Target, the antitoxin VbhA domain-containing protein from Sphingobium (possibly one domain of it): MSMSDPMKFASQASEMSDREIFDSIHAVGSGENDRDFNTAIFDEAQLRGMLSASEVDAIMASDRSAD

Starting binder, an antibody Fv: VH: EVQLVQSGAEVKKPGSSVKVSCKASGGSLSVFVLSWVRQAPGQGLEWMGGIVAGFGSANYAQKFQGRVTITADESTSTAYMELSSLRSEDTAVYYCARREHTGGKPSGSWGQGTLVTVSS VL: NFMLTQPHSVSESPGKTVTISCTRSSGDIRIYGAYWYQQRPGSAPTTVIYRNNNLPSGVPDRFSGSIDSSSNSASLTISGLKTEDEADYYCQSIDTSIRYYVFGGGTKLTVL

The site is largely helical. Its hydrophobic residues include Phe22, Ile25, Met50 and Leu51, and its charged ones Asp18, Arg19, Glu44, Arg48 and Glu55. Target residues have no prefix, while H: and L: mark the binder's heavy and light chains, each numbered sequentially.

Every structure and binding effect here is computed, not measured. Each variant is made from, and compared with, the best design so far, called the parent.

## Variant 1

H:Val31 rests against Asp18, Arg19 and Phe22, and H:Thr102 grazes Ser17. Is H:V31Y with H:T102D affinity-enhancing, affinity-reducing or affinity-neutral?

Result: Predicted to be affinity-enhancing, so this becomes the parent. Both positions keep their partners, and H:Ser30 loses its hydrogen bond to Arg19. The contacts do not explain the gain.

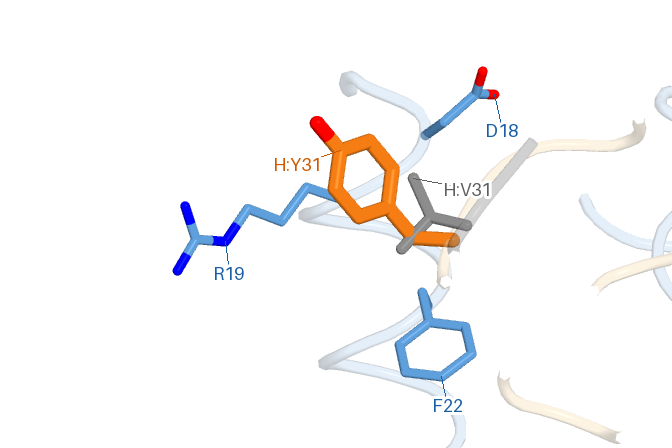
H:V31Y, with the old side chain gray, the new one orange, and target residues Asp18, Arg19 and Phe22 blue. Each close-up shows one of several predicted models, with close polar atoms joined by dashes; the text follows the consensus of the predictions, so the two can differ.

## Variant 2

H:Tyr31 lies on Asp18, Arg19 and Phe22. L:Arg99 contacts Gly49, Leu51 and Ser52, hydrogen-bonds to the Gly49 backbone and forms a salt bridge with Glu55. Do H:Y31K and L:R99H raise binding?

Result: They don't; predicted binding falls sharply, and the complex cannot be modelled reliably. Histidine is probably too short and too weakly charged to pair with Glu55, and lysine may repel Arg19.

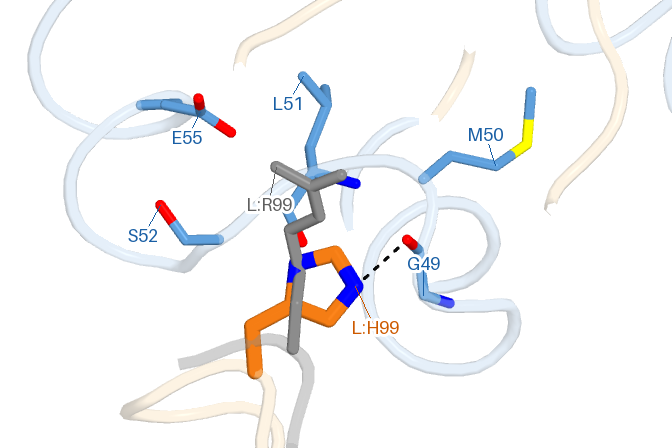
L:R99H beside Gly49, Leu51, Ser52 and Glu55.

## Variant 3

H:Phe55, in CDR-H2, nestles among Phe22, Ile25, His26, Met50 and Leu51. H:His101, in CDR-H3, leans on Arg48 and hydrogen-bonds through its backbone to Asp18. After H:F55I and H:H101N, does the antibody bind more or less avidly?

Result: Less avidly, by prediction. Isoleucine misses Ile25 and His26, and asparagine keeps Arg48 but loses the Asp18 bonds. Poorer coverage of the hydrophobic patch is a plausible cause, though neither mutation is isolated.

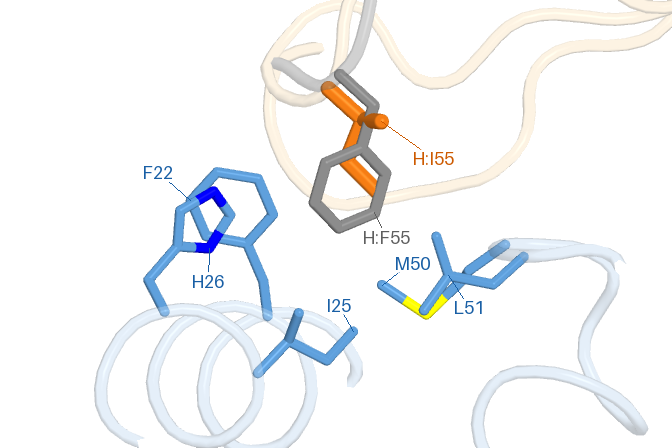
H:F55I among Phe22, Ile25, His26, Met50 and Leu51.

## Variant 4

L:Tyr32 brushes Leu47, and L:Arg51 forms a salt bridge with Glu44 while lying near the like-charged Arg48. How would you categorise the effect of L:Y32N with L:R51Y on affinity?

Result: Affinity-reducing in the model. Neither new residue holds a contact with the target, which suggests that the salt bridge is worth more than relief from Arg48 repulsion.

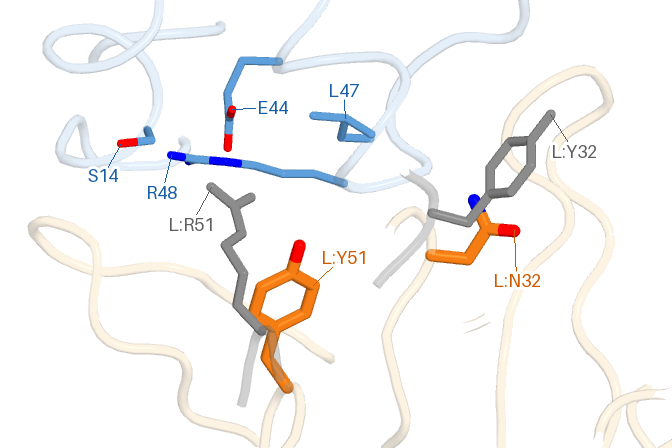
L:R51Y and L:Y32N with Glu44, Leu47 and Arg48.

## Variant 5

H:Arg99 lightly touches Asp18, Leu47 and Arg48, and H:Gly104 grazes Glu15. H:His101 engages Asp18 and Arg48, and L:Arg51 pairs with Glu44. Do H:R99Y, H:H101F, H:G104H and L:R51N together raise binding?

Result: They don't; they lower predicted binding. H:Phe101 keeps the Asp18 bonds and trades Arg48 for Glu15 and Met16. H:Tyr99 only brushes Asp18, while H:His104 and L:Asn51 make no lasting contact. Losing the Glu44 bridge may again contribute.

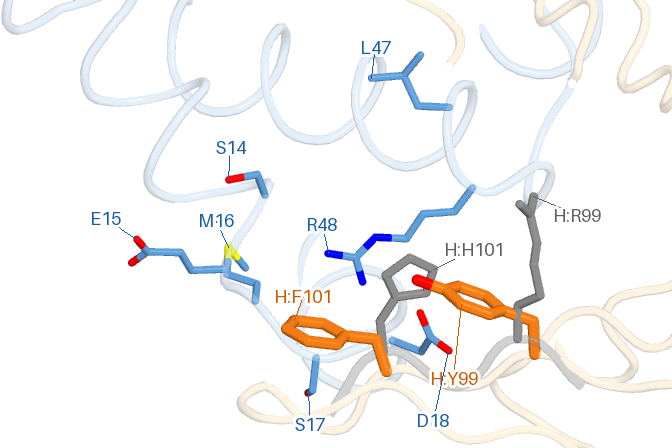
H:H101F and H:R99Y with Glu15, Met16, Asp18 and Arg48.

## Variant 6

H:Leu29 has no stable target contact, H:His101 meets Asp18 and Arg48, and L:Tyr101 hydrogen-bonds to the Arg48 backbone. After H:L29F, H:H101N and L:Y101F, is the target bound more or less avidly?

Result: More avidly, the model suggests, and all three mutations carry forward. H:Phe29 stays off the target, H:Asn101 retains Arg48 and one Asp18 bond, and L:Phe101, lacking the hydroxyl, settles against Gly49.

H:Arg99 gains a hydrogen bond to the Leu47 backbone, while H:Asp102 gains one to the Asp18 backbone and packs against Ser17. These adjustments may underlie the gain. Since H:H101N also appears in the unsuccessful Variant 3, it cannot simply take the credit.

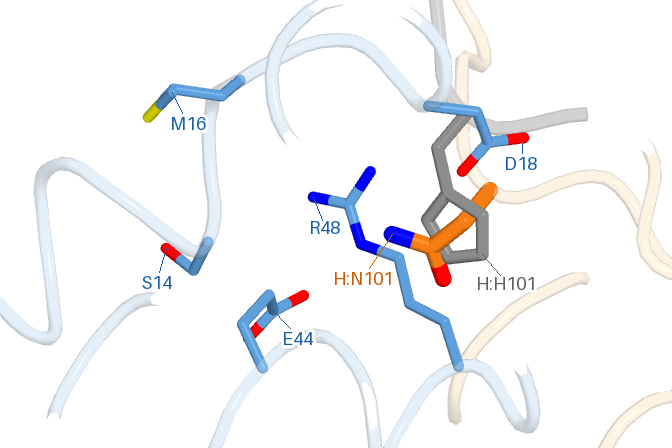
H:H101N near Met16, Asp18 and Arg48.

## Variant 7

H:Tyr31 covers Asp18, Arg19 and Phe22, and H:Asn101 contacts Asp18 and Arg48. In CDR-L3, L:Ser97 shares a backbone hydrogen bond with Ala53, and L:Arg99 lies along the Gly49–Ser52 loop and pairs with Glu55. Which affinity category fits H:Y31L, H:N101S, L:S97R and L:R99D together?

Result: Strongly affinity-reducing, as computed. No dependable binding geometry emerges. A likely contributor is the charge reversal at L:99, which would set aspartate against the negative Glu55.

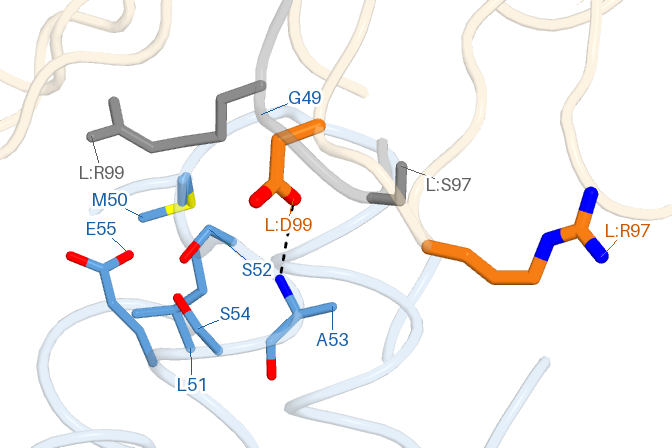
L:R99D and L:S97R with Gly49, Ser52, Ala53 and Glu55.

## Variant 8

H:Val33, in CDR-H1, sits against Gly49 and Met50. H:Tyr31 touches Asp18, Arg19 and Phe22, and H:Asn101 touches Asp18 and Arg48. Do H:Y31L, H:V33E and H:N101K raise binding?

Result: They don't; predicted binding drops steeply, despite some new contacts elsewhere. Leucine keeps tyrosine's partners, but glutamate loses Met50, and lysine only skims Ser14, Glu15, Asp18 and Arg48. Placing a carboxylate beside the hydrophobic Met50 is probably costly.

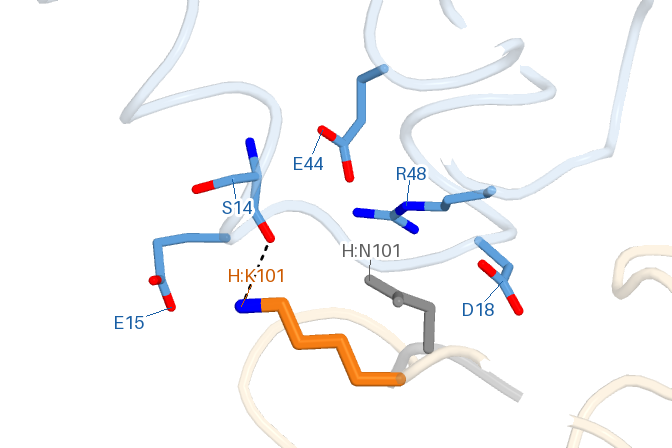
H:N101K with Ser14, Glu15, Asp18 and Arg48.

## Variant 9

H:Tyr31 contacts Asp18, Arg19 and Phe22, and L:Ile98 grazes Ser52. H:Ala58 and H:Pro106 have no regular target partner. How would you categorise H:Y31V, H:A58T, H:P106K and L:I98L together?

Result: Affinity-neutral by prediction, so the parent stays. Contacts at all four positions are unchanged, with shifts elsewhere that include a new hydrogen bond from H:Ser28 to Arg19. The ring at H:31 appears dispensable.

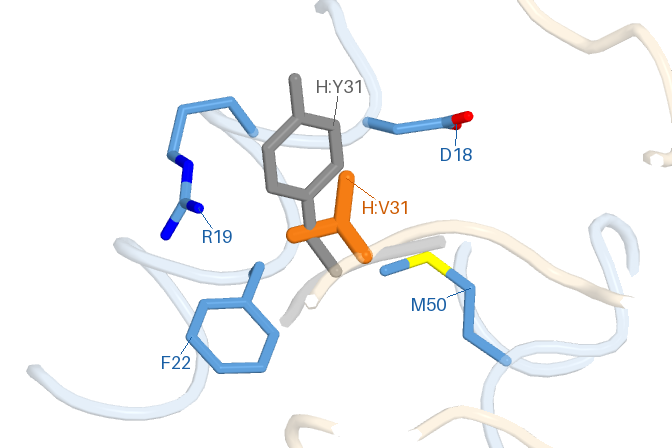
H:Y31V with Asp18, Arg19, Phe22 and Met50.

## Variant 10

H:Tyr31 still lies on Asp18, Arg19 and Phe22, and L:Ile98 near Ser52. In CDR-L1, neither L:Asp28 nor L:Tyr32 consistently touches the target. Do H:Y31V, L:D28S, L:Y32A and L:I98L make binding more or less avid?

Result: More avid in the model, and this becomes the parent. H:Val31 and L:Leu98 keep the old partners, and L:Ala32 brushes Leu47. H:Ser28 bonds to Arg19, H:Phe55 gains Met50 packing, and H:Asn101 adds a backbone bond to Asp18 while leaving Arg48. The H:Arg98 salt bridge to Asp18 and the H:Arg99 bond to Leu47 disappear.

Comparison with Variant 9 points to the CDR-L1 pair, perhaps acting indirectly, although omitting H:A58T and H:P106K could also matter.

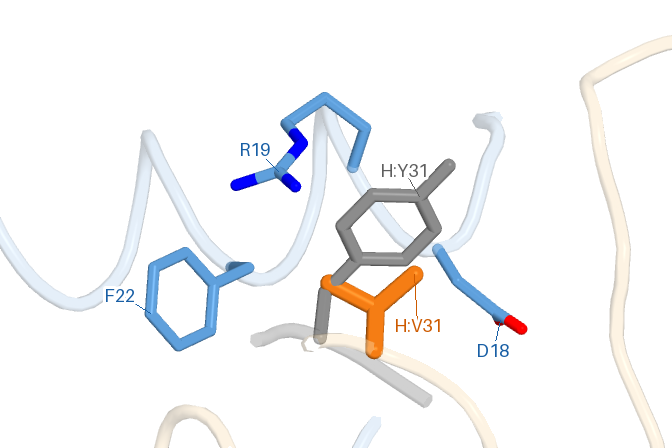
H:Y31V against Asp18, Arg19 and Phe22.

## Variant 11

H:Phe55 fills the hydrophobic patch, L:Thr96 rests on Gln46 and Leu47, and L:Arg99 spans Gly49 through Ser52 while pairing with Glu55. Do H:F55W, L:T96E and L:R99K raise binding?

Result: They don't; they greatly lower predicted binding. Tryptophan loses Met50 and Leu51, glutamate loses Leu47, and lysine loses Met50 and Ser52 despite keeping the salt bridge. Shape seems to matter here beyond aromaticity and charge.

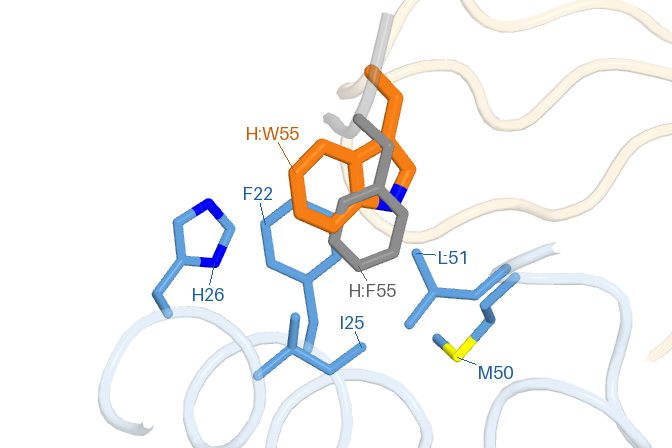
H:F55W among Phe22, Ile25, His26, Met50 and Leu51.

## Variant 12

H:Ser57 hydrogen-bonds to Glu55, L:Thr96 contacts Gln46 and Leu47, L:Ser97 bonds to Ala53, and L:Phe101 grazes Gly49. After H:S57E, L:T96S, L:S97A and L:F101A, does the antibody bind more or less avidly?

Result: Less avidly, as modelled. H:Glu57 brings a negative charge close to Glu55, L:Ser96 loses Leu47, and L:Ala101 falls out of contact. L:Ala97 preserves the backbone bond. Repulsion and thinner packing may both contribute.

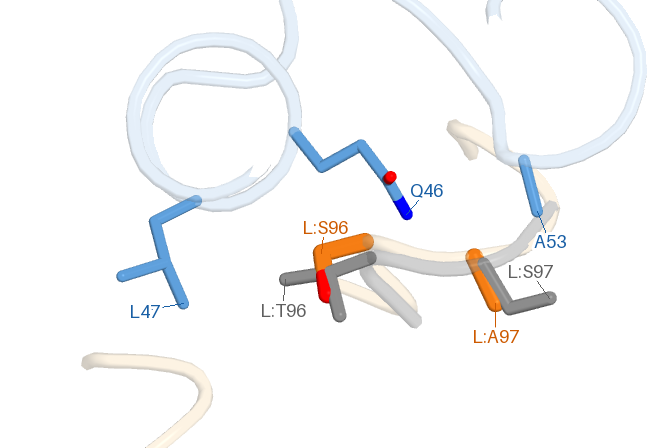
L:T96S and L:S97A with Gln46, Leu47 and Ala53.

## Variant 13

In CDR-H2, H:Val52 touches Met50 and H:Ser57 bonds to Glu55. Is H:V52F with H:S57L affinity-enhancing, affinity-reducing or affinity-neutral?

Result: Predicted to be affinity-neutral, and not kept. H:Phe52 reaches Phe22 as well as Met50, and H:Leu57 replaces the Glu55 hydrogen bond with packing. However, H:Phe55 loses Met50 and Leu51, so gains and losses may cancel.

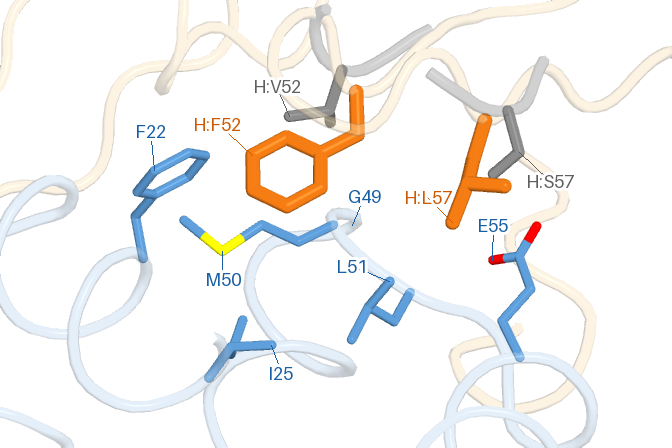
H:V52F and H:S57L with Phe22, Met50, Leu51 and Glu55.

## Variant 14

H:Phe55 contacts Phe22, Ile25, His26, Met50 and Leu51, and L:Arg99 engages the Gly49–Ser52 loop and Glu55. Do H:F55I and L:R99L raise binding?

Result: They don't; computed binding is lower. Isoleucine again misses Ile25 and His26. Leucine keeps much of the loop packing but gives up Met50 and the salt bridge. Shorter reach and lost charge probably explain the decline.

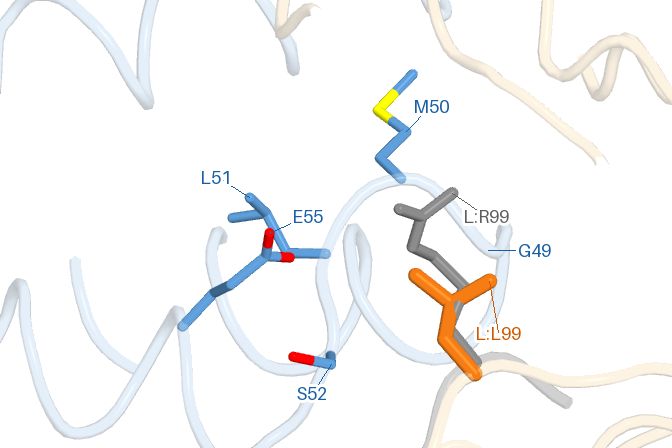
L:R99L beside Gly49, Met50, Leu51, Ser52 and Glu55.

## Variant 15

H:Asn101 bonds through its backbone to Asp18, as L:Ser97 does to Ala53, and H:Asp102 skims Ser17. After H:N101G, H:D102G and L:S97R, is the target bound more or less avidly?

Result: Apparently neither; predicted binding is about the same, and the parent stays. H:Gly101 only brushes Asp18, but new backbone bonds from H:Gly102 to Asp18 and H:Gly103 to Met16 may compensate. L:Arg97 keeps the Ala53 bond and adds packing there.

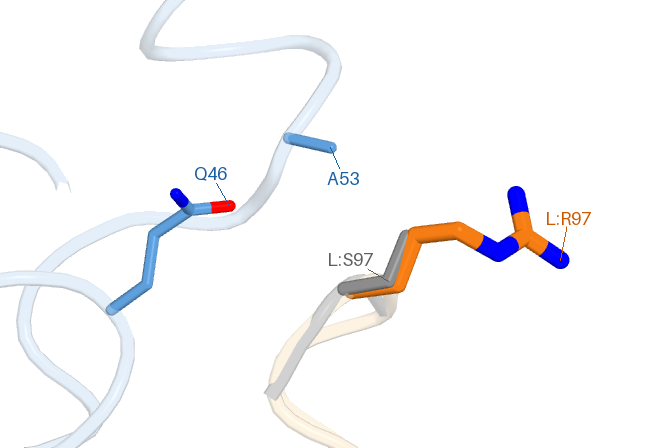
L:S97R with Gln46 and Ala53.

## Variant 16

H:Asp102 grazes Ser17, while H:Ala58, H:Pro106 and L:Tyr100 lack stable target contacts. How would you categorise H:A58T, H:D102Q, H:P106Y and L:Y100T together?

Result: Affinity-reducing by prediction. The new residues add no contacts, while H:Ser28 loses Arg19, H:Val33 loses Gly49 and H:Ser57 loses Glu55. The effect may be indirect, through altered loop shape.

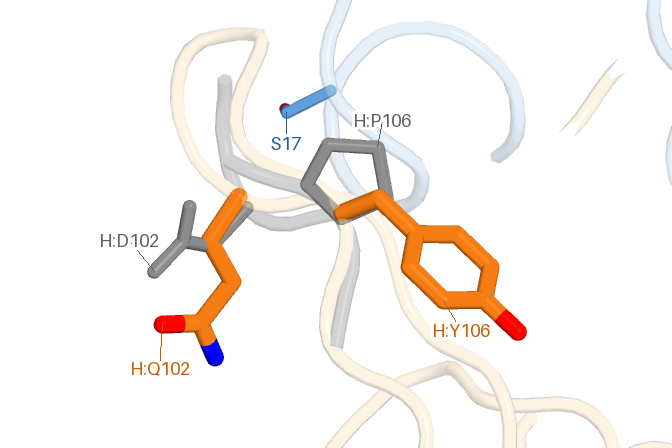
H:D102Q and H:P106Y with Ser17.

## The final design

Variant 10 is the best overall, with much better predicted binding than the start and a moderately confident modelled interface. It carries H:L29F, H:H101N, H:T102D, L:D28S, L:Y32A, L:I98L and L:Y101F, with H:31 back to valine.

Final sequence: VH: EVQLVQSGAEVKKPGSSVKVSCKASGGSFSVFVLSWVRQAPGQGLEWMGGIVAGFGSANYAQKFQGRVTITADESTSTAYMELSSLRSEDTAVYYCARRENDGGKPSGSWGQGTLVTVSS VL: NFMLTQPHSVSESPGKTVTISCTRSSGSIRIAGAYWYQQRPGSAPTTVIYRNNNLPSGVPDRFSGSIDSSSNSASLTISGLKTEDEADYYCQSIDTSLRYFVFGGGTKLTVL

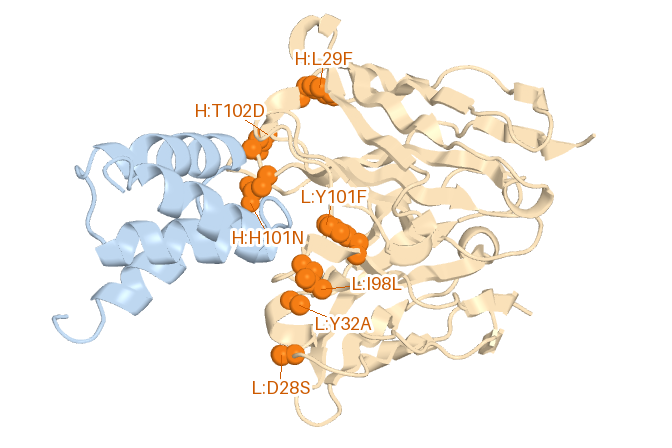
The final complex, with the target pale blue, the binder pale orange and side chains that differ from the start as orange spheres.

## What the target wants

Mutations always come in groups here, so preferences at single positions are inferences. The predictions favor phenylalanine at H:55, spanning Phe22, Ile25, His26, Met50 and Leu51, with nonpolar residues at H:33 and H:52 against Met50. They favor arginine at L:99, which combines loop packing with a salt bridge to Glu55, arginine at L:51 for Glu44, and threonine at L:96 for Gln46 and Leu47. Serines at H:28, H:30 and H:57 supply hydrogen bonds to Arg19 and Glu55.

There is more freedom at L:97 and H:101, where the backbone makes the bonds, and at H:31, where valine and tyrosine both serve. Residues with little target contact also deserve attention, since most of the retained mutations lie at such positions.

The predictions disfavor replacing H:Phe55 with isoleucine or tryptophan, giving up L:Arg51 or L:Arg99, and placing acidic side chains against Leu47, Met50 or Glu55.